# Substitutions in a minibinder against a YecA family protein

The binder covers a largely helical surface of its target, a YecA family protein from Gammaproteobacteria, where leucines, an isoleucine and a phenylalanine lie among acidic side chains and beside a short loop. It meets this surface with two helices and its N-terminal loop. All structures and binding outcomes here are computed, not measured in a laboratory.

Target sequence: MSQVLCSAYAGFAKLLTDAGYFITPAELQGNLWGVKVSGGSFQEADMATLLGEGEESEAIKLAISGLQEMVNKEFTDGSVTVTLLLPTDDESLEDRLKALINWAGGFLSGFGMVKQAAELPKEVLEILADLDSITQLQTAIVPEDEARSENDYMELVEFLKLVPLLVATELKILPDEKQVIH

Starting binder: MRRFSRARFIRYVRRLARRLIERARRRGGSSSLYRKELRFVLPYAERLGDTETVELIRSFLRSR

Backbone model:
Amino acid sequence: MSQVLCSAYAGFAKLLTDAGYFITPAELQGNLWGVKVSGGSFQEADMATLLGEGEESEAIKLAISGLQEMVNKEFTDGSVTVTLLLPTDDESLEDRLKALINWAGGFLSGFGMVKQAAELPKEVLEILADLDSITQLQTAIVPEDEARSENDYMELVEFLKLVPLLVATELKILPDEKQVIH
Amino acid sequence: MRRFSRARFIRYVRRLARRLIERARRRGGSSSLYRKELRFVLPYAERLGDTETVELIRSFLRSR
């Protein structure tokens, strides 16, 4: 399962780049999770704004639709491990860190697209502040620091994998708590 | 500038576990989804070394 998703990153990233888009698969996935856990829905107009300018092929439409379905399924199943769409461990640390930054930025953007009815809990604000700090990470790593930076990368991956559940739980946006407006 | 902190991550995981357990107890027969989420959270508490949270989750999952 996760091996297939890792392969999907490179192929998806190539499709986007070849079509002239600057957005990455990590940023797309982060955005979709941000919208989902804020109680929002995926709208075609929002996705077009997120993608920006580029030549949207049928292959890209299918890949985006598949990613939306994966996020919906992972959310609905409630216990499915969120599988981050990231470069494989063979890729440079700089590229992997850029993907984490893109995921965090995507999440913040998607979360910010949805208007909240009430003030956000401080627990959510702390998590968002940590995501904002991740968007400020330095990606240029000197060789002497690479081993320490690999450990930091792994810990950030663990954190990002948990972010959707952390936020959804604090906002009570869980699938078995279907949100029916009364 | 805020830096990511292992101590904050531990607090996030601990709070998450406690909220999931509380909700599982309130839902009774519909608690299977929260139990799946707790099984997803458990290895995070283990890797972070939060033995109190680990025991809290394990005790709850055994109590059916």
């Amino acid at each position: 399962m996760s091996q297939v998703l890792c392969s999907a990153y490179a192929g998806f990233a190539k499709l986007l780049t070849d079509a002239g888009y600057f957005i990455t698969p990590a940023e797309l996935q982060g955005n979709l999770w941000g919208v989902k856990v804020s109680g929002g829905s995926f709208q075609e107009a929002d996705m077009a704004t997120l993608l920006g300018e580029g030549e949207e092929s049928e292959a890209i439409k299918l890949a985006i639709s598949g990613l939306q379905e994966m996020v919906n399924k992972e959310f609905t199943d409630g216990s499915v491990t969120v599988t981050l769409l990231l470069p494989t461990d063979d890729e440079s640390l700089e590229d992997r860190l850029k993907a984490l930054i893109n995921w965090a930025g995507g999440f913040l953007s998607g979360f910010g697209m949805v208007k909240q009815a009430a003030e956000l809990p401080k627990e959510v604000l702390e998590i968002l502040a940590d995501l904002d700090s991740i968007t400020q990470l330095q990606t240029a790593i000197v060789p002497e620091d690479e081993a320490r930076s690999e450990n930091d990368y792994m810990e950030l991956v663990e954190f990002l994998k948990l972010v959707p559940l952390l936020v959804a739980t604090e906002l009570k946006i869980l699938p078995d708590e279907k949100q029916v407006i009364h | 500038m805020r830096r990511f902190s292992r101590a904050r991550f531990i607090r996030y995981v601990r709070r998450l576990a406690r909220r999931l357990i509380e909700r599982a107890r309130r839902r009774g027969g519909s608690s299977s989804l929260y139990r799946k989420e707790l099984r997803f959270v458990l290895p995070y508490a283990e890797r972070l070394g939060d033995t109190e949270t680990v025991e809290l989750i394990r005790s709850f999952l055994r109590s059916r």

The binder has 64 residues, and every residue named with a higher number belongs to the target. Each trial modifies the parent sequence, the best design up to that point.

## S30N + S32G

Binder S30, in the loop between the helices, grazes target D176, while S32 in helix 2 has no lasting contact. Is it true that S30N + S32G would impair recognition of the target?

No, recognition is predicted to improve, and both substitutions enter the parent sequence. N30 only brushes E177 and G32 still has no steady partner, though binder F4 now rests against D130 and L33 against E177. An adjustment of the turn may be responsible, but the local contacts explain little.

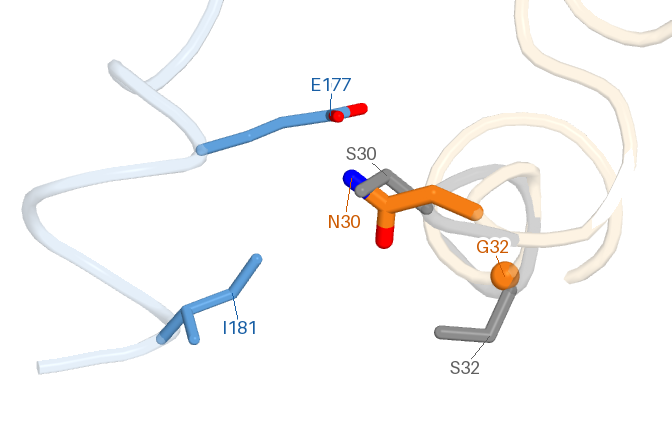
S30N + S32G near target E177 and I181, with old side chains in gray, new ones in orange and target residues in blue. Throughout, dashed lines are the polar contacts of just the one model drawn; the text follows the consensus of the predictions, so the two can differ.

## Y34Q + Y44F

In helix 2, Y34 skims target L174 and Y44 lies against E158 and L162. Does Y34Q + Y44F lose or gain affinity relative to the parent sequence?

It gains predicted affinity, and both substitutions are carried forward. Q34 makes no steady contact, while F44 keeps the tyrosine's partners and adds K161. A ring without a hydroxyl may better suit the leucine and the carbon stems of its charged neighbours, although neither substitution is tested alone.

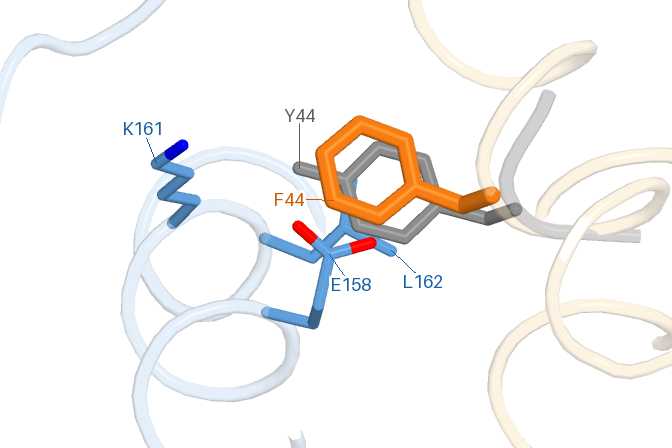
Y44F beside target E158, K161 and L162.

## F9L + R23K

In helix 1, F9 sits against target E158, F159 and L162, while R23 hydrogen-bonds to the T169 backbone and touches L174. If F9L + R23K were built, would it beat the parent sequence at binding?

Probably not; it is predicted to fall far short. L9 loses E158, K23 holds no steady contact, and the binder shifts, breaking the salt bridge from its R6 to E155. Leucine may fill the ring's space poorly, and lysine may fail to reproduce arginine's hydrogen bonding.

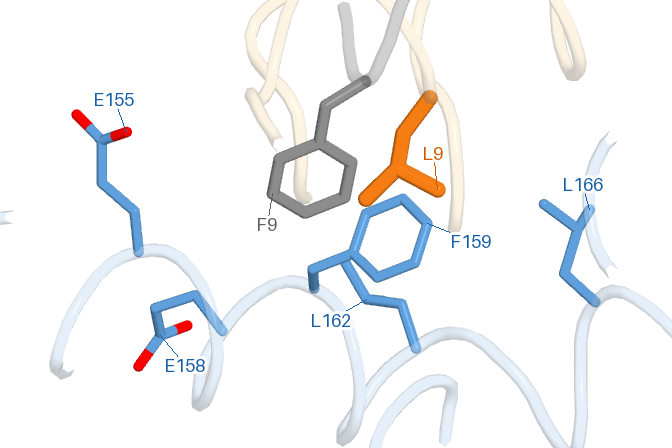
F9L among target E155, E158, F159, L162 and L166.

## F4W + F9V

F4, in the binder's N-terminal loop, touches target D130, E155, L156 and F159, next to the patch of E158, F159 and L162 under F9. Is F4W + F9V a help, a hindrance or neither for binding?

It is a large predicted hindrance. The variant cannot be placed reliably, so its contacts are unknown. Tryptophan may be too bulky, or valine too small, which would fit the earlier loss involving F9L.

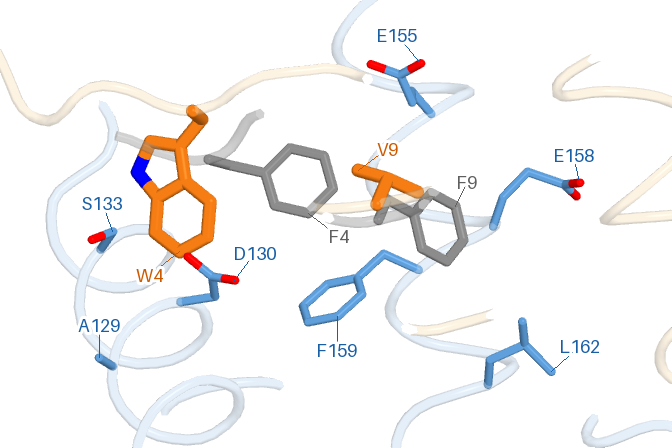
F4W + F9V laid onto the parent's pose, near target D130, E155, E158, F159 and L162.

## Y12R + R47F

Y12 in helix 1 hydrogen-bonds to target D130 and the E126 backbone, and also lies against I127, F159 and L166. R47 in helix 2 forms a salt bridge with E158. Is it true that Y12R + R47F would impair recognition?

No, predicted recognition stays about level, and the parent sequence stands. R12 keeps the backbone bond, I127 and L166, and forms salt bridges with E123 and D130. F47 leans on E155 and E158. Charge pairing gained at one site and packing gained at the other may offset what each gives up.

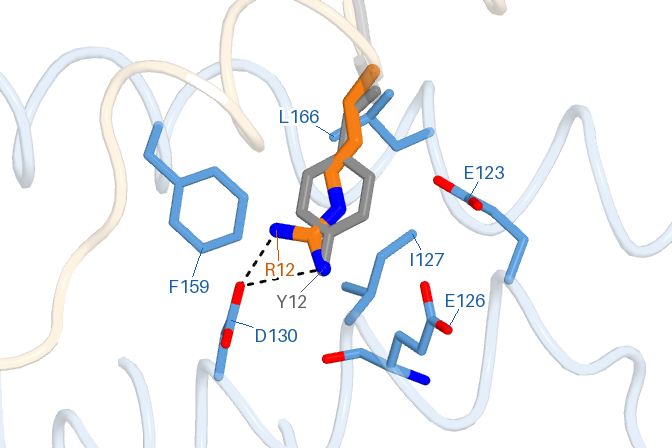
Y12R with target E123, E126, I127, D130, F159 and L166.

## L16M + R19A

In helix 1, L16 nestles against target L165, L166 and T169, and R19 pairs with E170. Does L16M + R19A lose or gain affinity?

The prediction shows no clear gain or loss, so neither substitution is kept. M16 retains the leucine's contacts and reaches L162, while A19 gives up the salt bridge and merely grazes T169. Flexible, nonpolar methionine seems to suit this patch. Either the bridge matters little or the added packing compensates.

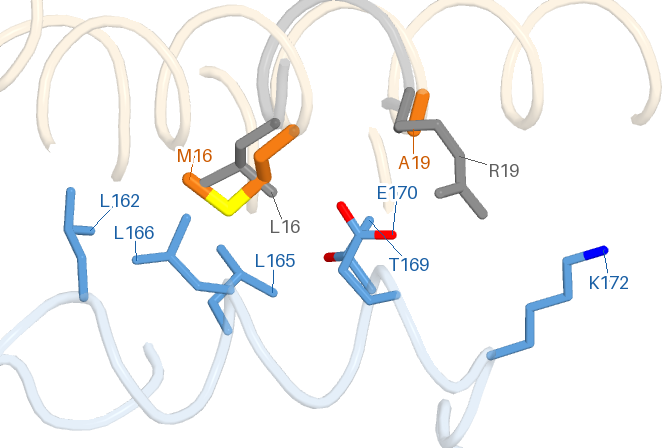
L16M + R19A facing target L162, L165, L166, T169 and E170.

## R8Y + F44K

R8 in helix 1 forms a salt bridge with target D130, and F44 covers E158, K161 and L162. Would R8Y + F44K, once built, outdo the parent sequence at binding?

Probably not; it is expected to do far worse. No dependable bound structure emerges. Tyrosine removes a charge complementary to D130, and lysine replaces a nonpolar ring with a positive charge near K161. Either could be costly.

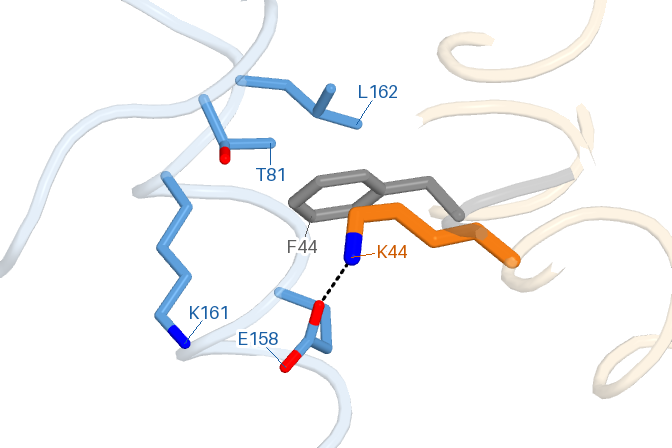
F44K with target T81, E158, K161 and L162.

## L16R + R23A

Binder L16 rests on target L165, L166 and T169, while R23 reaches the T169 backbone and L174. What is your verdict on L16R + R23A for binding: help, hindrance or neither?

A severe hindrance, by the prediction, with no trustworthy placement on the target. Arginine would likely push a charge between leucines, and alanine cannot supply R23's hydrogen bond. The two effects cannot be separated here.

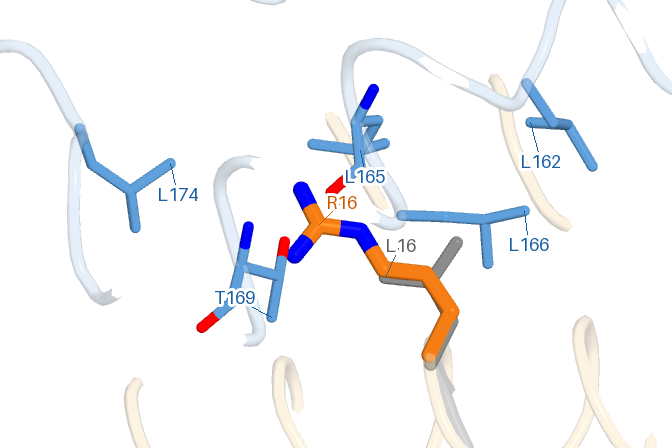
L16R laid onto the parent's pose, with target L162, L165, L166, T169 and L174.

## L16F + E37V

L16 in helix 1 and E37 in helix 2 both touch target L165, with L16 also meeting L166 and T169. Suppose someone says L16F + E37V would impair recognition. Is that true?

Yes, predicted recognition is greatly impaired, and the bound arrangement is uncertain. Since methionine is tolerated at position 16, a rigid ring may be a poor fit despite being nonpolar. Valine, a weak helix former, may also contribute.

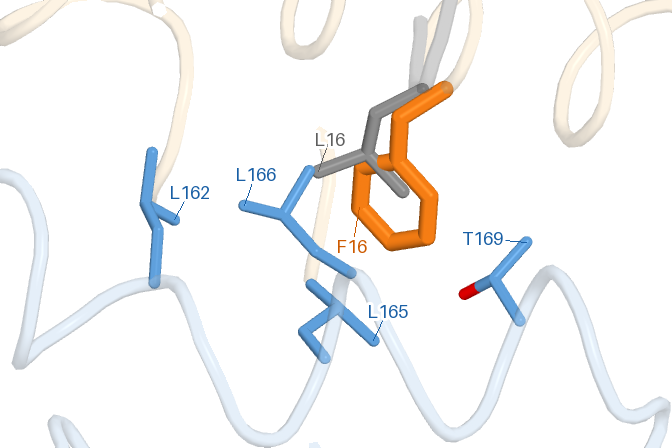
L16F laid onto the parent's pose, against target L162, L165, L166 and T169.

## R2K + F44E

R2, in the N-terminal loop, has no steady contact in the parent sequence, whereas F44 lies on target E158, K161 and L162. Does R2K + F44E lose or gain affinity?

It loses predicted affinity. K2 remains unengaged. E44 still touches L162 but brings its negative charge close to E158, and binder R47 switches its salt bridge from E158 to E155. Repulsion and loss of the ring are the likeliest causes, though F44E is not tested alone.

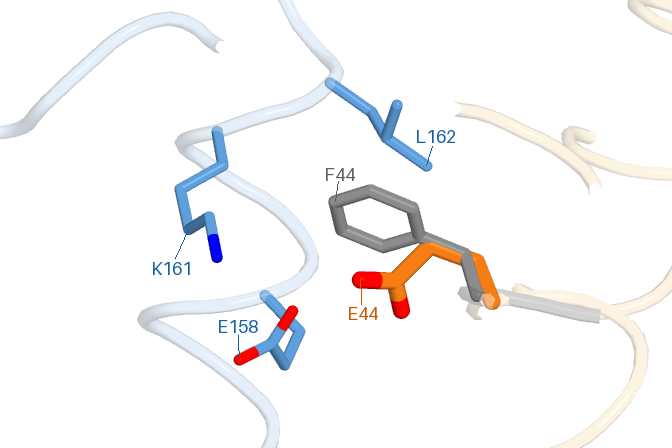
F44E next to target E158, K161 and L162.

## E37Q + F40V

In helix 2, E37 contacts target L165, and F40 contacts T81 and L162. Assuming E37Q + F40V were made, would it bind better than the parent sequence?

Probably not; they are predicted to be about even, and the parent sequence stays. Q37 keeps L165 and adds G78, while V40 trades the ring's partners for V80. The target's loop seems to offer alternative contacts to a smaller side chain.

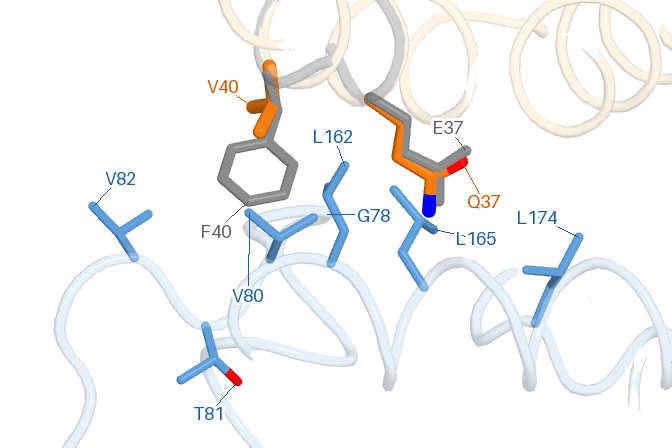
E37Q + F40V near target G78, V80, T81, L162 and L165.

## Y12H + R19Q

Binder Y12 spans target E126, I127, D130, F159 and L166, and R19 forms a salt bridge with E170. Would Y12H + R19Q help binding, hinder it or do neither?

Neither, really, according to the prediction, so the pair is set aside. H12 touches E123, I127 and L166 without the tyrosine's hydrogen bonds. Q19 meets T169 and hydrogen-bonds to E170. Tyrosine, arginine and histidine all reach I127 and L166, which may be what position 12 chiefly needs.

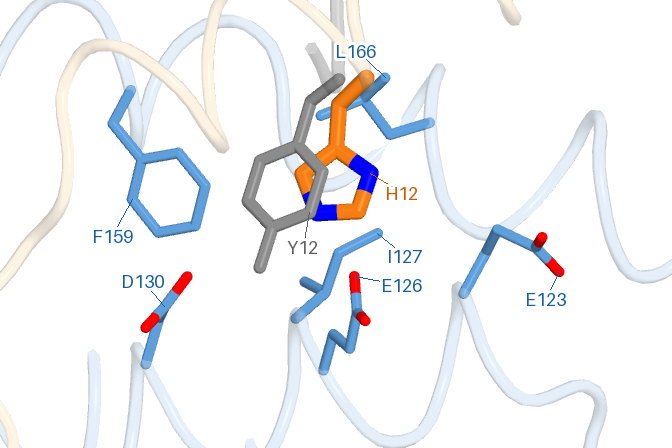
Y12H among target E123, E126, I127, D130, F159 and L166.

## R19K + F40E

Binder R19 pairs with target E170, and F40 rests against T81 and L162. Is it true that R19K + F40E would impair recognition?

No, modelled recognition holds about steady, leaving the parent sequence unchanged. K19 lies along T169 and E170. E40 meets S79 and V80 and hydrogen-bonds to the V80 backbone. That polar partner may explain how a charged residue can stand in for the ring.

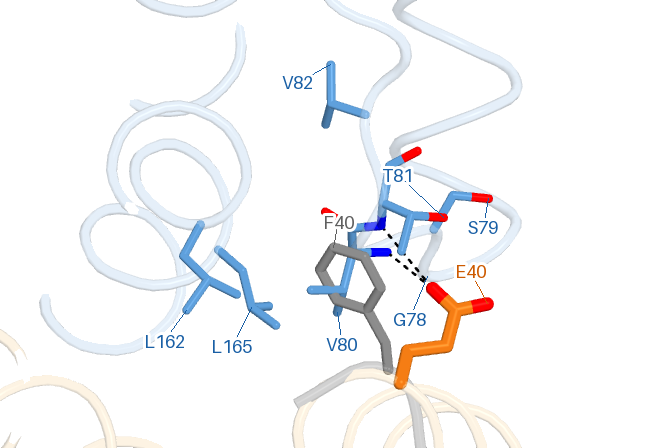
F40E with target S79, V80, T81, L162 and L165.

## R27A + K36M

R27 in helix 1 forms salt bridges with target D176 and E177, and K36 in helix 2 touches S79. Does affinity rise or fall with R27A + K36M?

Computed affinity does neither to any clear degree, and the pair is not adopted. A27 has no lasting contact, while M36 settles against D77 and G78. Salt bridges at the rim compete with water and may be worth little, or methionine may make up the difference.

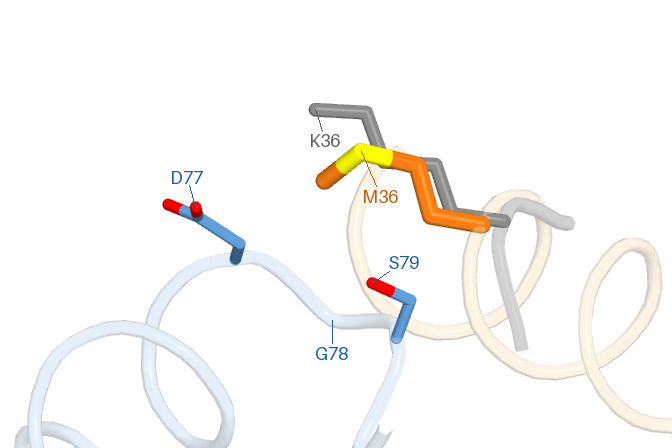
K36M beside target D77, G78 and S79.

## R15S + R19K

In helix 1, R15 forms salt bridges with target E123 and E170, and R19 also pairs with E170. If R15S + R19K were built, would it beat the parent sequence at binding?

Probably not; the prediction puts them about level, and the parent sequence is retained. S15 hydrogen-bonds to E123 and K19 keeps a salt bridge with E170. Both acids still have a partner, which may be enough.

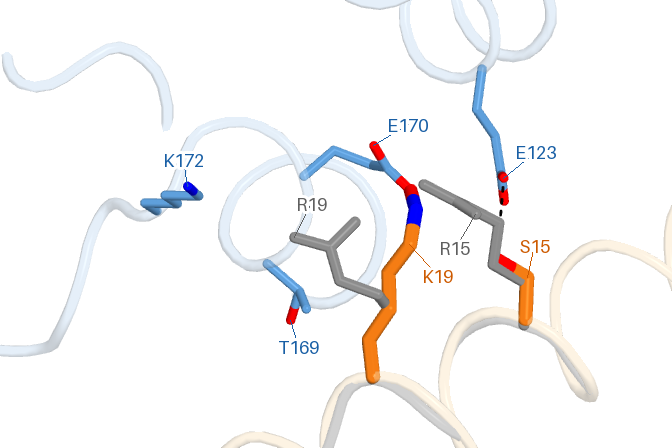
R15S + R19K near target E123, T169, E170 and K172.

## The design with S30N + S32G + Y34Q + Y44F

The best design overall carries the substitutions of the first two trials. It is predicted to bind better than the starting binder, and its interface is modelled with confidence.

Final binder: MRRFSRARFIRYVRRLARRLIERARRRGGNSGLQRKELRFVLPFAERLGDTETVELIRSFLRSR

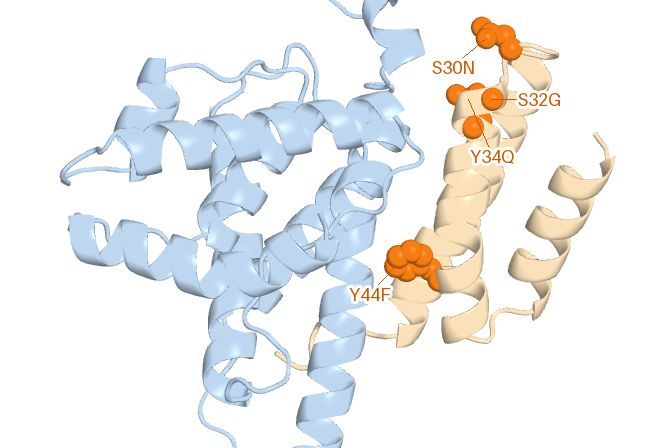
The whole final complex, with the target in pale blue, the binder in pale orange and side chains that differ from the start as orange spheres.

## What this target wants from a binder

The predictions favor a nonpolar core of binder F4, F9, L16 and F44 along the target helix bearing F159, L162, L165 and L166. That suggests phenylalanine at positions 4, 9 and 44, and leucine or methionine at 16. R23 is worth keeping for its bond to the T169 backbone, as is R8 for its bridge to D130. N30, G32 and Q34 accompany predicted gains despite little direct contact. Because every trial pairs substitutions, these individual preferences are inferences.

Other binder positions allow more choice. Position 12 accepts tyrosine, arginine or histidine, and position 40 accepts phenylalanine, valine or glutamate. The arginines at 15, 19, 27 and 47 complement the target's acids, yet each is replaced in some variant with little predicted change.

The predictions argue against shrinking F9, enlarging F4, putting a charge or a rigid ring at position 16, and placing a charge of either sign at position 44.